Student: One residue stands out in this target's binding site: an arginine at the end of a helix, its positive charge facing a glutamate on the binder. The target is the L25 domain of the large ribosomal subunit protein bL25 from an unclassified cyanobacterium, and the binder is a nanobody. I'd like to learn which changes improve it. Here are the two chains, numbered straight through from 1.
Target: MAAPTAQEISNKLEMFERDTTITPRKIRSIGLIPATIYGKHFEPMSIQVNAHDFQLMLQRGIRNFELNGCGKTIEAKVHQLQKVSTKEQVLHAEFLVTGK
Starting nanobody: EVQLVESGGGLVQPGGSLRLSCTTSTSISSFSYFGWYRQAPGKQRELVASIFDDGATYYADSMKGRFTISRDNARNTVFLEMNNLTTEDTAVYYCNATRLDSSGRYLEYWGQGTQVTVSS

Structure prediction before any mutation:
Amino acid sequence: MAAPTAQEISNKLEMFERDTTITPRKIRSIGLIPATIYGKHFEPMSIQVNAHDFQLMLQRGIRNFELNGCGKTIEAKVHQLQKVSTKEQVLHAEFLVTGK
Amino acid sequence: EVQLVESGGGLVQPGGSLRLSCTTSTSISSFSYFGWYRQAPGKQRELVASIFDDGATYYADSMKGRFTISRDNARNTVFLEMNNLTTEDTAVYYCNATRLDSSGRYLEYWGQGTQVTVSS
Repeated sequence: MAAPTAQEISNKLEMFERDTTITPRKIRSIGLIPATIYGKHFEPMSIQVNAHDFQLMLQRGIRNFELNGCGKTIEAKVHQLQKVSTKEQVLHAEFLVTGK
Repeated sequence: EVQLVESGGGLVQPGGSLRLSCTTSTSISSFSYFGWYRQAPGKQRELVASIFDDGATYYADSMKGRFTISRDNARNTVFLEMNNLTTEDTAVYYCNATRLDSSGRYLEYWGQGTQVTVSS
């Protein structure tokens, strides 16, 4: 008798400060997705995240993330995604803070 | 312990249809995600279709229009309906599920797989 093996999958996603010197289109062209973190009593942050990693995590049903970077660790959930309408490519993400 | 059990595979002629089932040992409402994956001999496992806890679905491009993922909460079962099958759909099909536990960890589960063979 063998029980199914559960595997923990990571919800950790590295974040970087948003590069405001280039357009969102340029950010995407180098493999990143622009995003915003906000919440009640939280100073909004403009960030960017690795597009491949984020999209794979979304594809596996992950919606609650631990965002690491910019000297911080922030727990947040995806509140809204902007996608290309005919594809699963993500153009922008809005993260809502859920804890620390 | 969570278990995923696939059924419904078998031999079918080109142009035929099959419906795969994935039954869970616990309520399917406890999962954030179900997915059907497949692996043909000599190839990497690939995503076929997904269904999320809010009911949203996703299909890989080559499956659009032919495959339908759905769930029946009362029977703790997720289905994959496959139509217009071709020999290139021959593979072992796996049920995959993800849940968020009370400590905030995502846990992934796989079924044992069910063989689908499309052959004349």

Tutor: That arginine is R60, and the binder's E108, in CDR3, forms a salt bridge with it. CDR3 supplies most of the interface, with help from CDR1 and CDR2. Keep in mind that the structures are models too, and every effect we discuss is a computed shift in binding that nobody has measured. The starting design is our first baseline.

Student: Begin with Y33->E + G104->R. Y33 is in CDR1, against the target's Q59, R60 and G61; G104 is in CDR3, just grazing N11. What happens?

Tutor: The predicted effect is strongly negative, so the baseline stays. The model can't place this variant reliably, so its new contacts are unknown. E33 gives up an aromatic ring, and R104 puts a long, charged chain where glycine has none. Bulk at 104 may be a problem, but the two changes can't be separated.

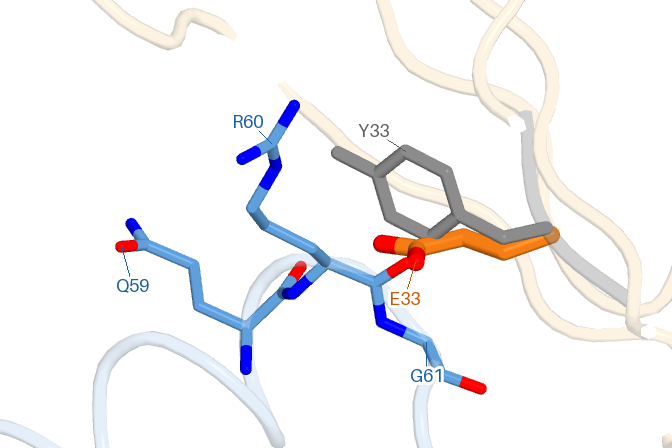
Y33->E laid onto the baseline's pose, with the old side chain gray, the new one orange, and the target's Q59, R60 and G61 blue. Here and below, any dashes link polar atoms that lie close in one sampled model; the discussion ignores those that don't recur across predictions.

Student: Next, R105->G + E108->T, both in CDR3. R105 lies against the target's E8, while E108 holds R60 and also pairs backbone to backbone with Q7.

Tutor: Computed binding goes down by a large margin, and the baseline is unchanged. Again there is no dependable placement. Both changes remove a charge that faces an opposite charge on the target, which probably hurts, though the shares of the two are unknown.

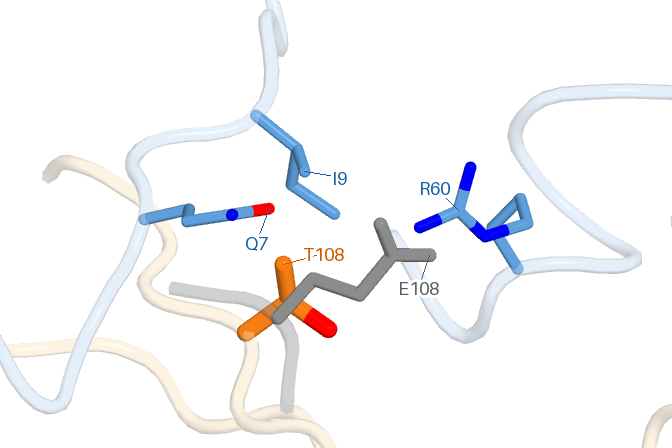
E108->T beside the target's Q7, I9 and R60.

Student: What about a gentler swap at that position, Y58->F + E108->Q? Y58 is in CDR2, next to the target's E88.

Tutor: This is a much poorer predicted binder, and we keep the baseline. Q108 is close to glutamate in size but neutral, so it can't form the salt bridge with R60. That loss is a likely factor. F58 drops only a hydroxyl, yet it can't be cleared of blame.

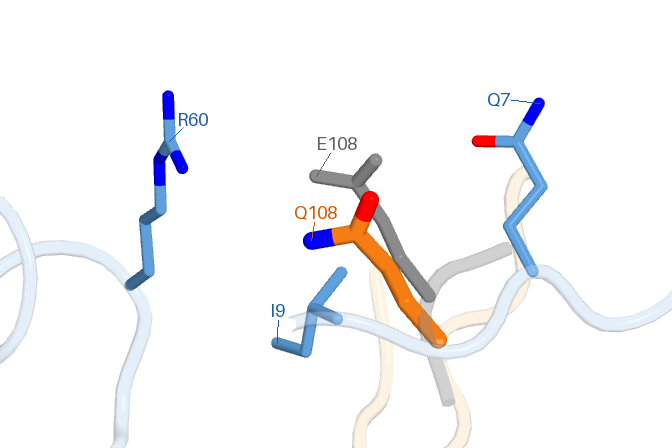
E108->Q beside the target's Q7, I9 and R60.

Student: Then S50->I + Y109->F. S50, in CDR2, is at the edge of Q59's reach, and Y109, in CDR3, covers the target's A6.

Tutor: It is computed to be highly unfavorable, so nothing carries forward. I50 is bulkier and greasier near the polar Q59, and F109 keeps its ring but loses the hydroxyl. The contacts don't account for so large a drop.

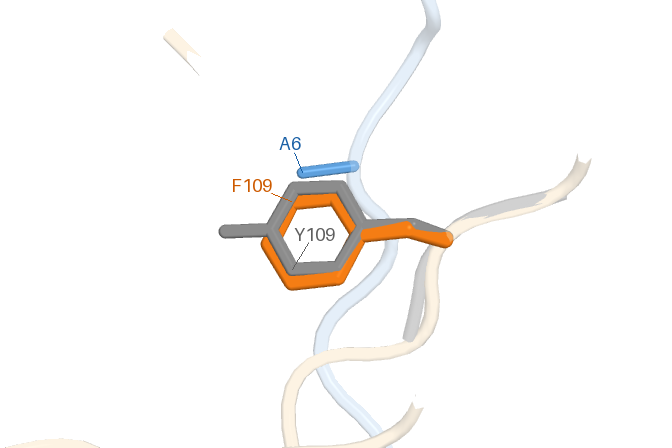
Y109->F laid onto the baseline's pose, near the target's A6.

Student: Now a triple: S32->K + Y33->G + Y106->F. S32 is in CDR1 near G61. Y106, in CDR3, seems to be the busiest residue.

Tutor: The predicted effect is negative, and large; the baseline holds. Y106 touches I9, N11, I62 and N64, and its side chain hydrogen-bonds to the backbone of R63 and N64. Phenylalanine has no hydroxyl to make those bonds, a plausible cause of trouble. K32 also brings positive charge near R60 and R63, and G33 removes a ring, so blame stays shared.

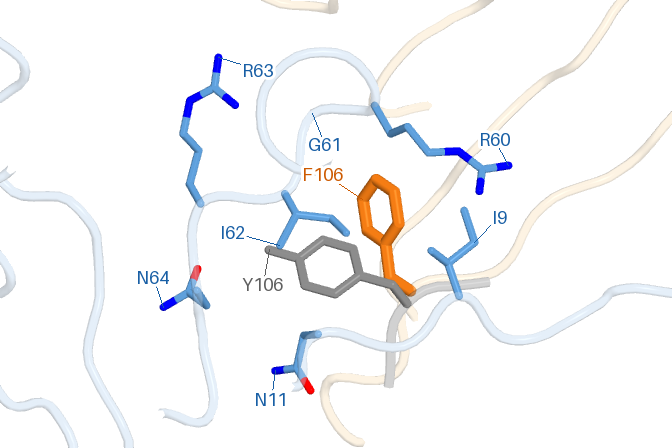
Y106->F among the target's I9, N11, I62, R63 and N64.

Student: Another triple: S32->V + T98->I + L100->E. T98 and L100 are in CDR3, lightly touching I9 and R60, and N64, respectively.

Tutor: Computed binding goes up, a plain gain, and this variant becomes the baseline. I98 now sits firmly against I9 and R60, and E100 hydrogen-bonds to N64. V32 still only brushes G61. A greasy side chain beside I9 and a polar one beside N64 both make sense, but the gain belongs to the set.

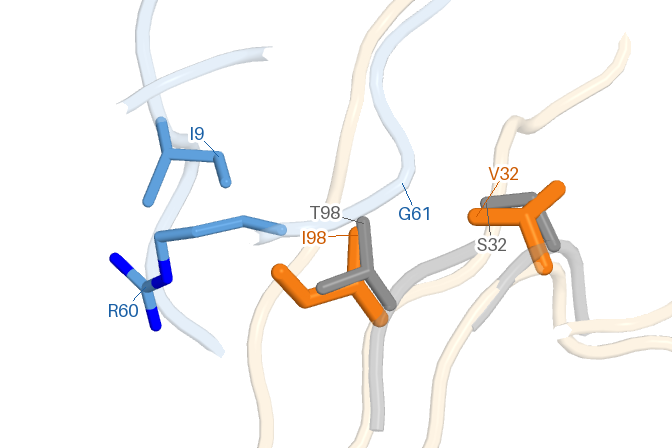
T98->I and S32->V near the target's I9, R60 and G61.

Student: From this new baseline, try I98->Y + R105->F + Y106->S.

Tutor: It is a far poorer predicted binder, and the baseline remains. In that baseline R105 also forms a salt bridge with E8, which F105 cannot do. S106 is too small to cover what the tyrosine covers. Y98 is larger than I98, but with no reliable placement its own effect is hidden.

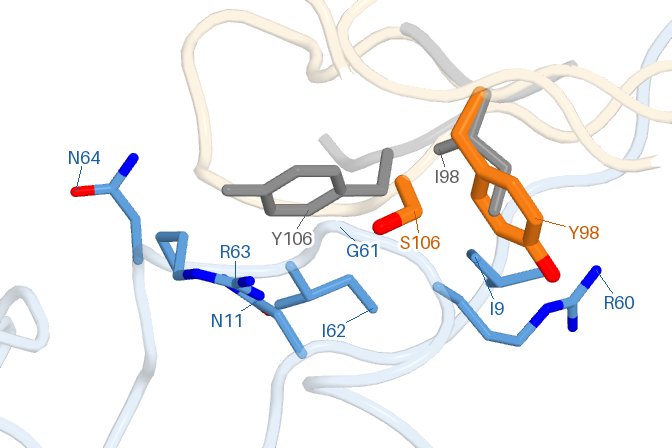
Y106->S and I98->Y laid onto the baseline's pose, near the target's I9, R60, I62, R63 and N64.

Student: Would a bigger ring do? Y58->T + Y106->W.

Tutor: The variant is computed to be strongly unfavorable, so we go back to the baseline. W106 is aromatic but larger, and it lacks tyrosine's hydroxyl; either could matter. Y58 has only a faint contact with E88 here, though T58 may still contribute.

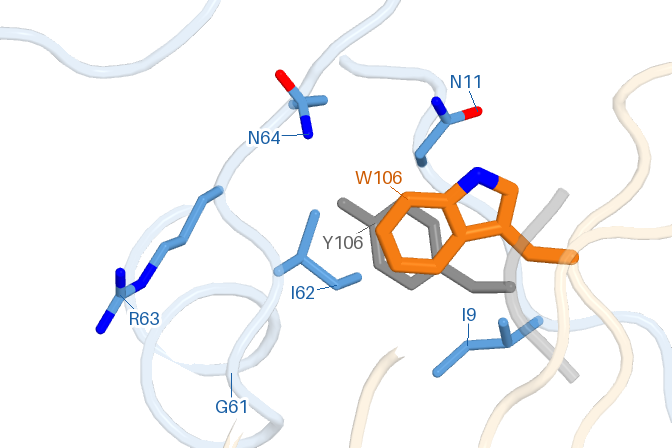
Y106->W among the target's I9, N11, I62, R63 and N64.

Student: And Y33->E + R105->N + Y106->V?

Tutor: Computed binding drops sharply, and the baseline is kept. N105 is neutral, so the salt bridge with E8 goes, and V106 has neither ring nor hydroxyl. E33 comes along as well, so no single change can be held responsible.

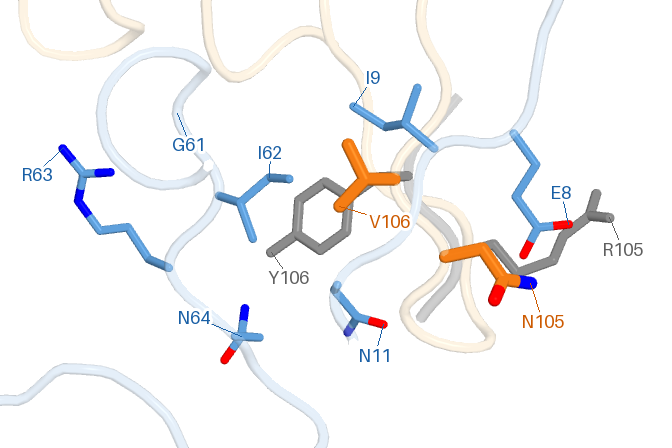
Y106->V and R105->N laid onto the baseline's pose, near the target's E8, I9, N11, R63 and N64.

Student: Now D101->T + G104->S, both in CDR3. D101 has no steady contact with the target.

Tutor: The predicted effect is positive, clearly so, and the baseline moves to this variant. Residue 104 now hydrogen-bonds to N11 through its own backbone, not through the new serine side chain. T101 still touches nothing steadily, so the contacts say nothing about its part.

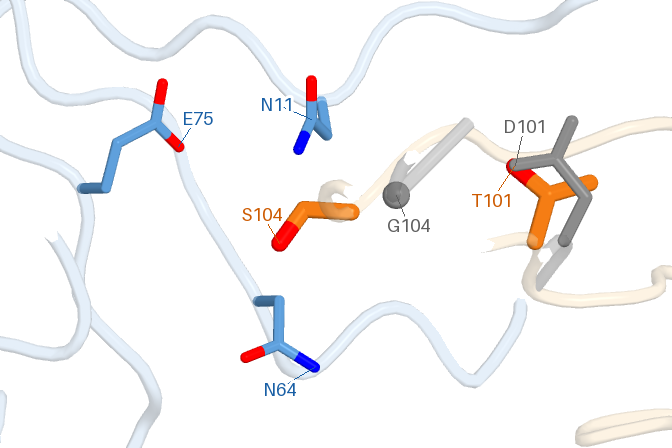
G104->S and D101->T near the target's N11 and N64.

Student: Next, S30->N + Y33->N, both in CDR1. S30 has no steady contact, and Y33 now rests on R60 alone.

Tutor: This is a better predicted binder, by a plain step, and it becomes the baseline. N33 keeps the contact with R60 despite being smaller. Elsewhere, the binder's L47 and Y58 both settle against Q59, and Y58 regains E88. The smaller residue may let the neighbors come closer, but N30, which touches nothing steadily, could also play a part.

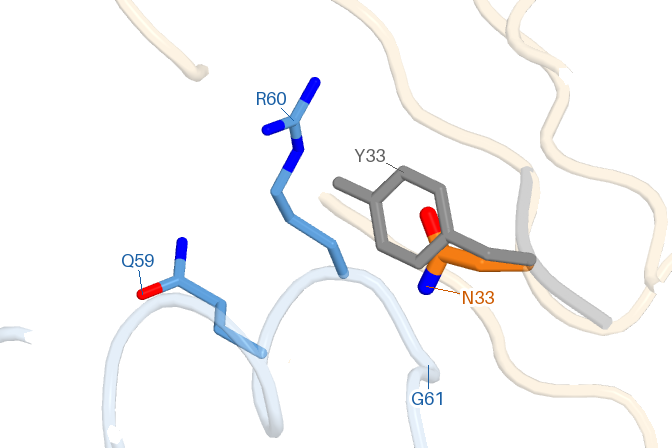
Y33->N beside the target's Q59, R60 and G61.

Student: What if the charge at 105 is kept: R105->K + Y106->W?

Tutor: Computed binding still falls a long way, and the baseline stands. K105 is positive like arginine, so having the charge there doesn't rescue the pair. W106 again lacks the hydroxyl, which may be enough to cause the loss, but this variant can't prove it.

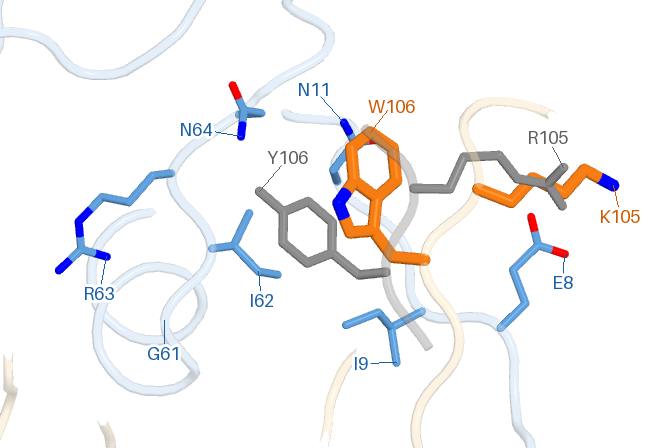
Y106->W and R105->K near the target's E8, I9, N11, R63 and N64.

Student: Then N33->Q + Y106->L + E108->H.

Tutor: The predicted effect is heavily negative; the baseline is retained. L106 is greasy and can't hydrogen-bond through its side chain, and H108 lacks glutamate's negative charge for R60. Q33 is only slightly longer than N33. Three changes at once leave the cause open.

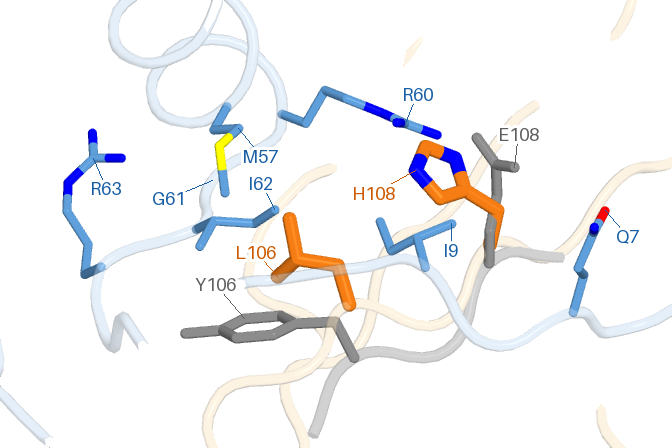
Y106->L and E108->H laid onto the baseline's pose, near the target's Q7, I9, R60, I62 and R63.

Student: These look mild: V32->L + I98->L. V32 now lies against G61, and I98 against I9 and R60.

Tutor: Mild or not, the variant is a far poorer predicted binder, and the baseline stays. Every side chain involved is greasy, so polarity isn't the issue. Shape may be, since L32 is larger and L98 branches differently, but the contacts don't explain the size of the loss.

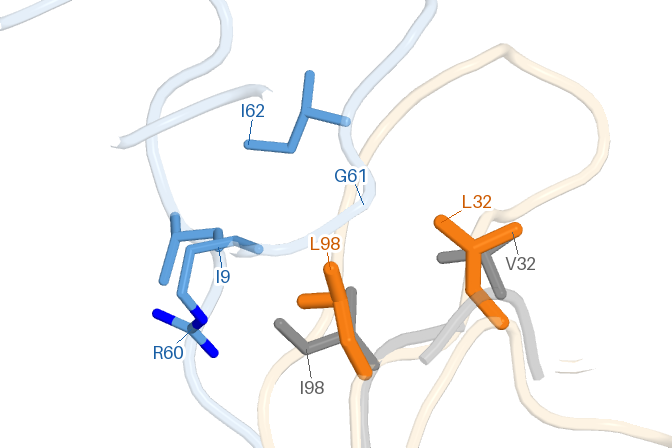
I98->L and V32->L near the target's I9, R60, G61 and I62.

Student: Now F34->L + F52->L. F34, in CDR1, has no steady contact; F52, in CDR2, covers Q59 and G61.

Tutor: It is computed to be favorable, a plain improvement, and it becomes the baseline. The contacts are mixed: L52 keeps G61 but gives up Q59, L47 also leaves Q59, and L107 gains A6. They don't clearly explain the gain.

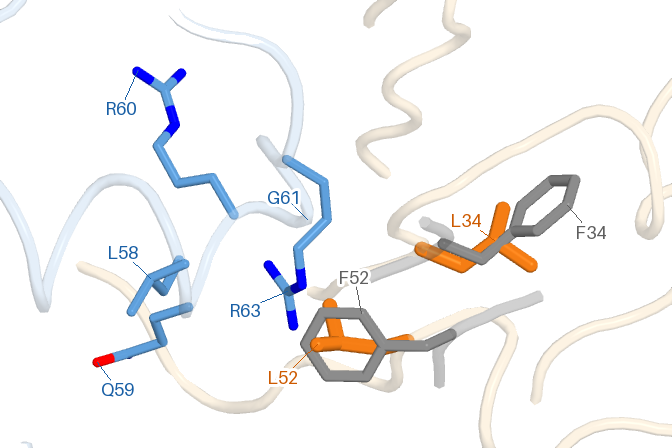
F52->L and F34->L near the target's Q59, R60, G61 and R63.

Student: Y58->G + L107->F? Y58 lies on Q59, and L107, in CDR3, on A6 and E8.

Tutor: Computed binding hardly moves, so the baseline is kept. G58 loses its contact, while F107 still covers A6 and E8, as one greasy residue can for another. R105 no longer lies snugly on E8. Losses and gains may offset each other, or Y58 may matter little here.

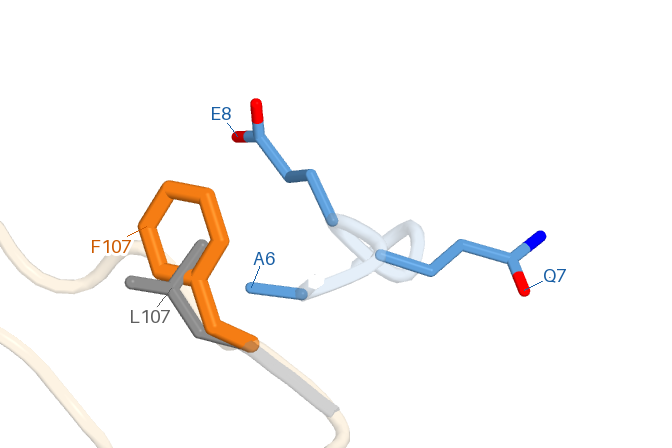
L107->F beside the target's A6, Q7 and E8.

Student: Back to the busy pair, with R105->K + Y106->A.

Tutor: The variant is computed to be much worse, and the baseline stays. This time the model does show the contacts. A106 keeps its backbone pairing with I9 and still meets I9 and I62, but the side-chain bonds to the backbone of R63 and N64 are gone, as is contact with N11 and N64. K105 merely grazes E8. E100 picks up I62 and the backbone of R63 and N64, which evidently doesn't make up for it in the prediction.

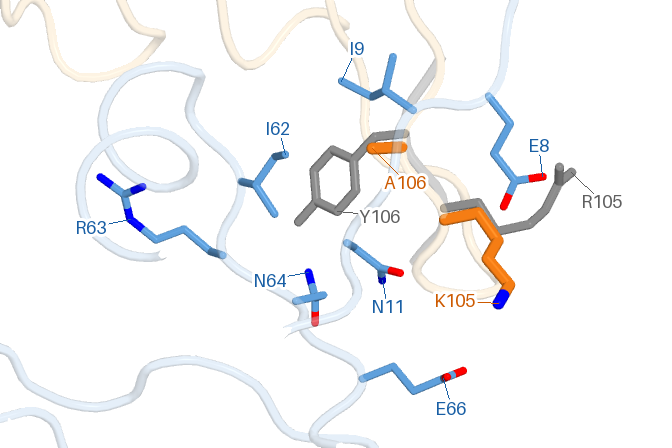
Y106->A and R105->K near the target's E8, I9, N11, I62, R63 and N64.

Student: And N33->Y + S104->G, which puts the starting residues back at both positions?

Tutor: There is essentially no predicted change, and the baseline is kept. Y33 covers Q59 and R60 but loses N33's side-chain hydrogen bonds to their backbone. G104 loses its backbone bond to N11, while Y106 gains one to N64. These trades may roughly cancel, so neither N33 nor S104 looks essential in this setting.

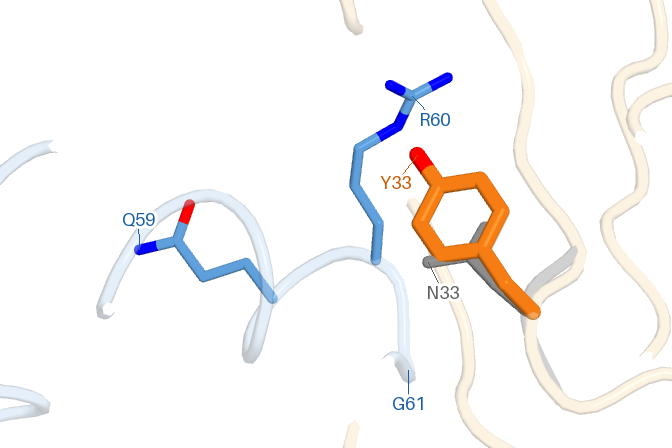
N33->Y beside the target's Q59, R60 and G61.

Student: So which design comes out on top?

Tutor: The one carrying S30->N, S32->V, Y33->N, F34->L, F52->L, T98->I, L100->E, D101->T and G104->S. It is predicted to bind far better than the start, though whether it binds at all is untested.
Final nanobody: EVQLVESGGGLVQPGGSLRLSCTTSTSISNFVNLGWYRQAPGKQRELVASILDDGATYYADSMKGRFTISRDNARNTVFLEMNNLTTEDTAVYYCNAIRETSSSRYLEYWGQGTQVTVSS

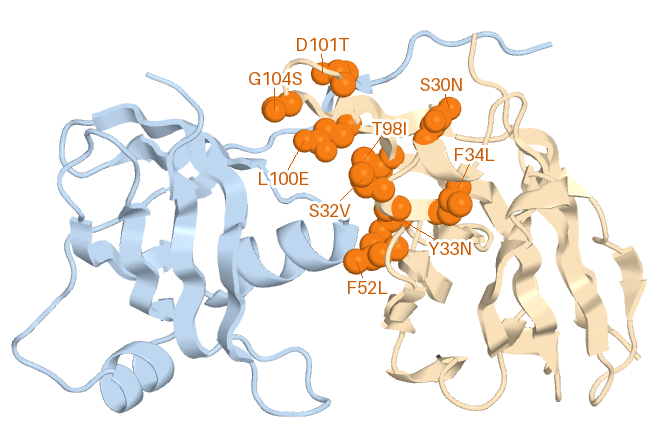
The whole final complex, with the target pale blue, the binder pale orange, and side chains that differ from the start as orange spheres.

Student: What does this target want from a binder, then?

Tutor: The predictions favor a CDR3 anchored by three residues. At 106 they favor tyrosine, whose ring and hydroxyl serve I9, I62 and the backbone of R63 and N64; F, S, W, V, L and A all appear in much poorer variants. At 108 they favor glutamate, facing R60; T, Q and H all fare badly. At 105 they favor arginine, facing E8; G, F, N and even K do too. Each of those replacements came with other changes, so the pattern is suggestive, not proof.

Around that core, 98 suits isoleucine against I9 and R60, with Y and L both in losing variants. Position 32 suits valine near G61, rather than K or L. A polar glutamate at 100 fits N64. Position 33 accepts N or Y, but E, G and Q appear only in losing company. Position 104 accepts S or G, while arginine there is a risk. Position 107 takes L or F over A6 and E8.

Position 58 is less clear: glycine costs nothing alongside F107, yet F and T sit in poor variants. Leucines at 34 and 52 came in together with a gain the contacts don't explain. Above all, avoid stripping the charges that face R60 and E8, or trading away the tyrosine at 106.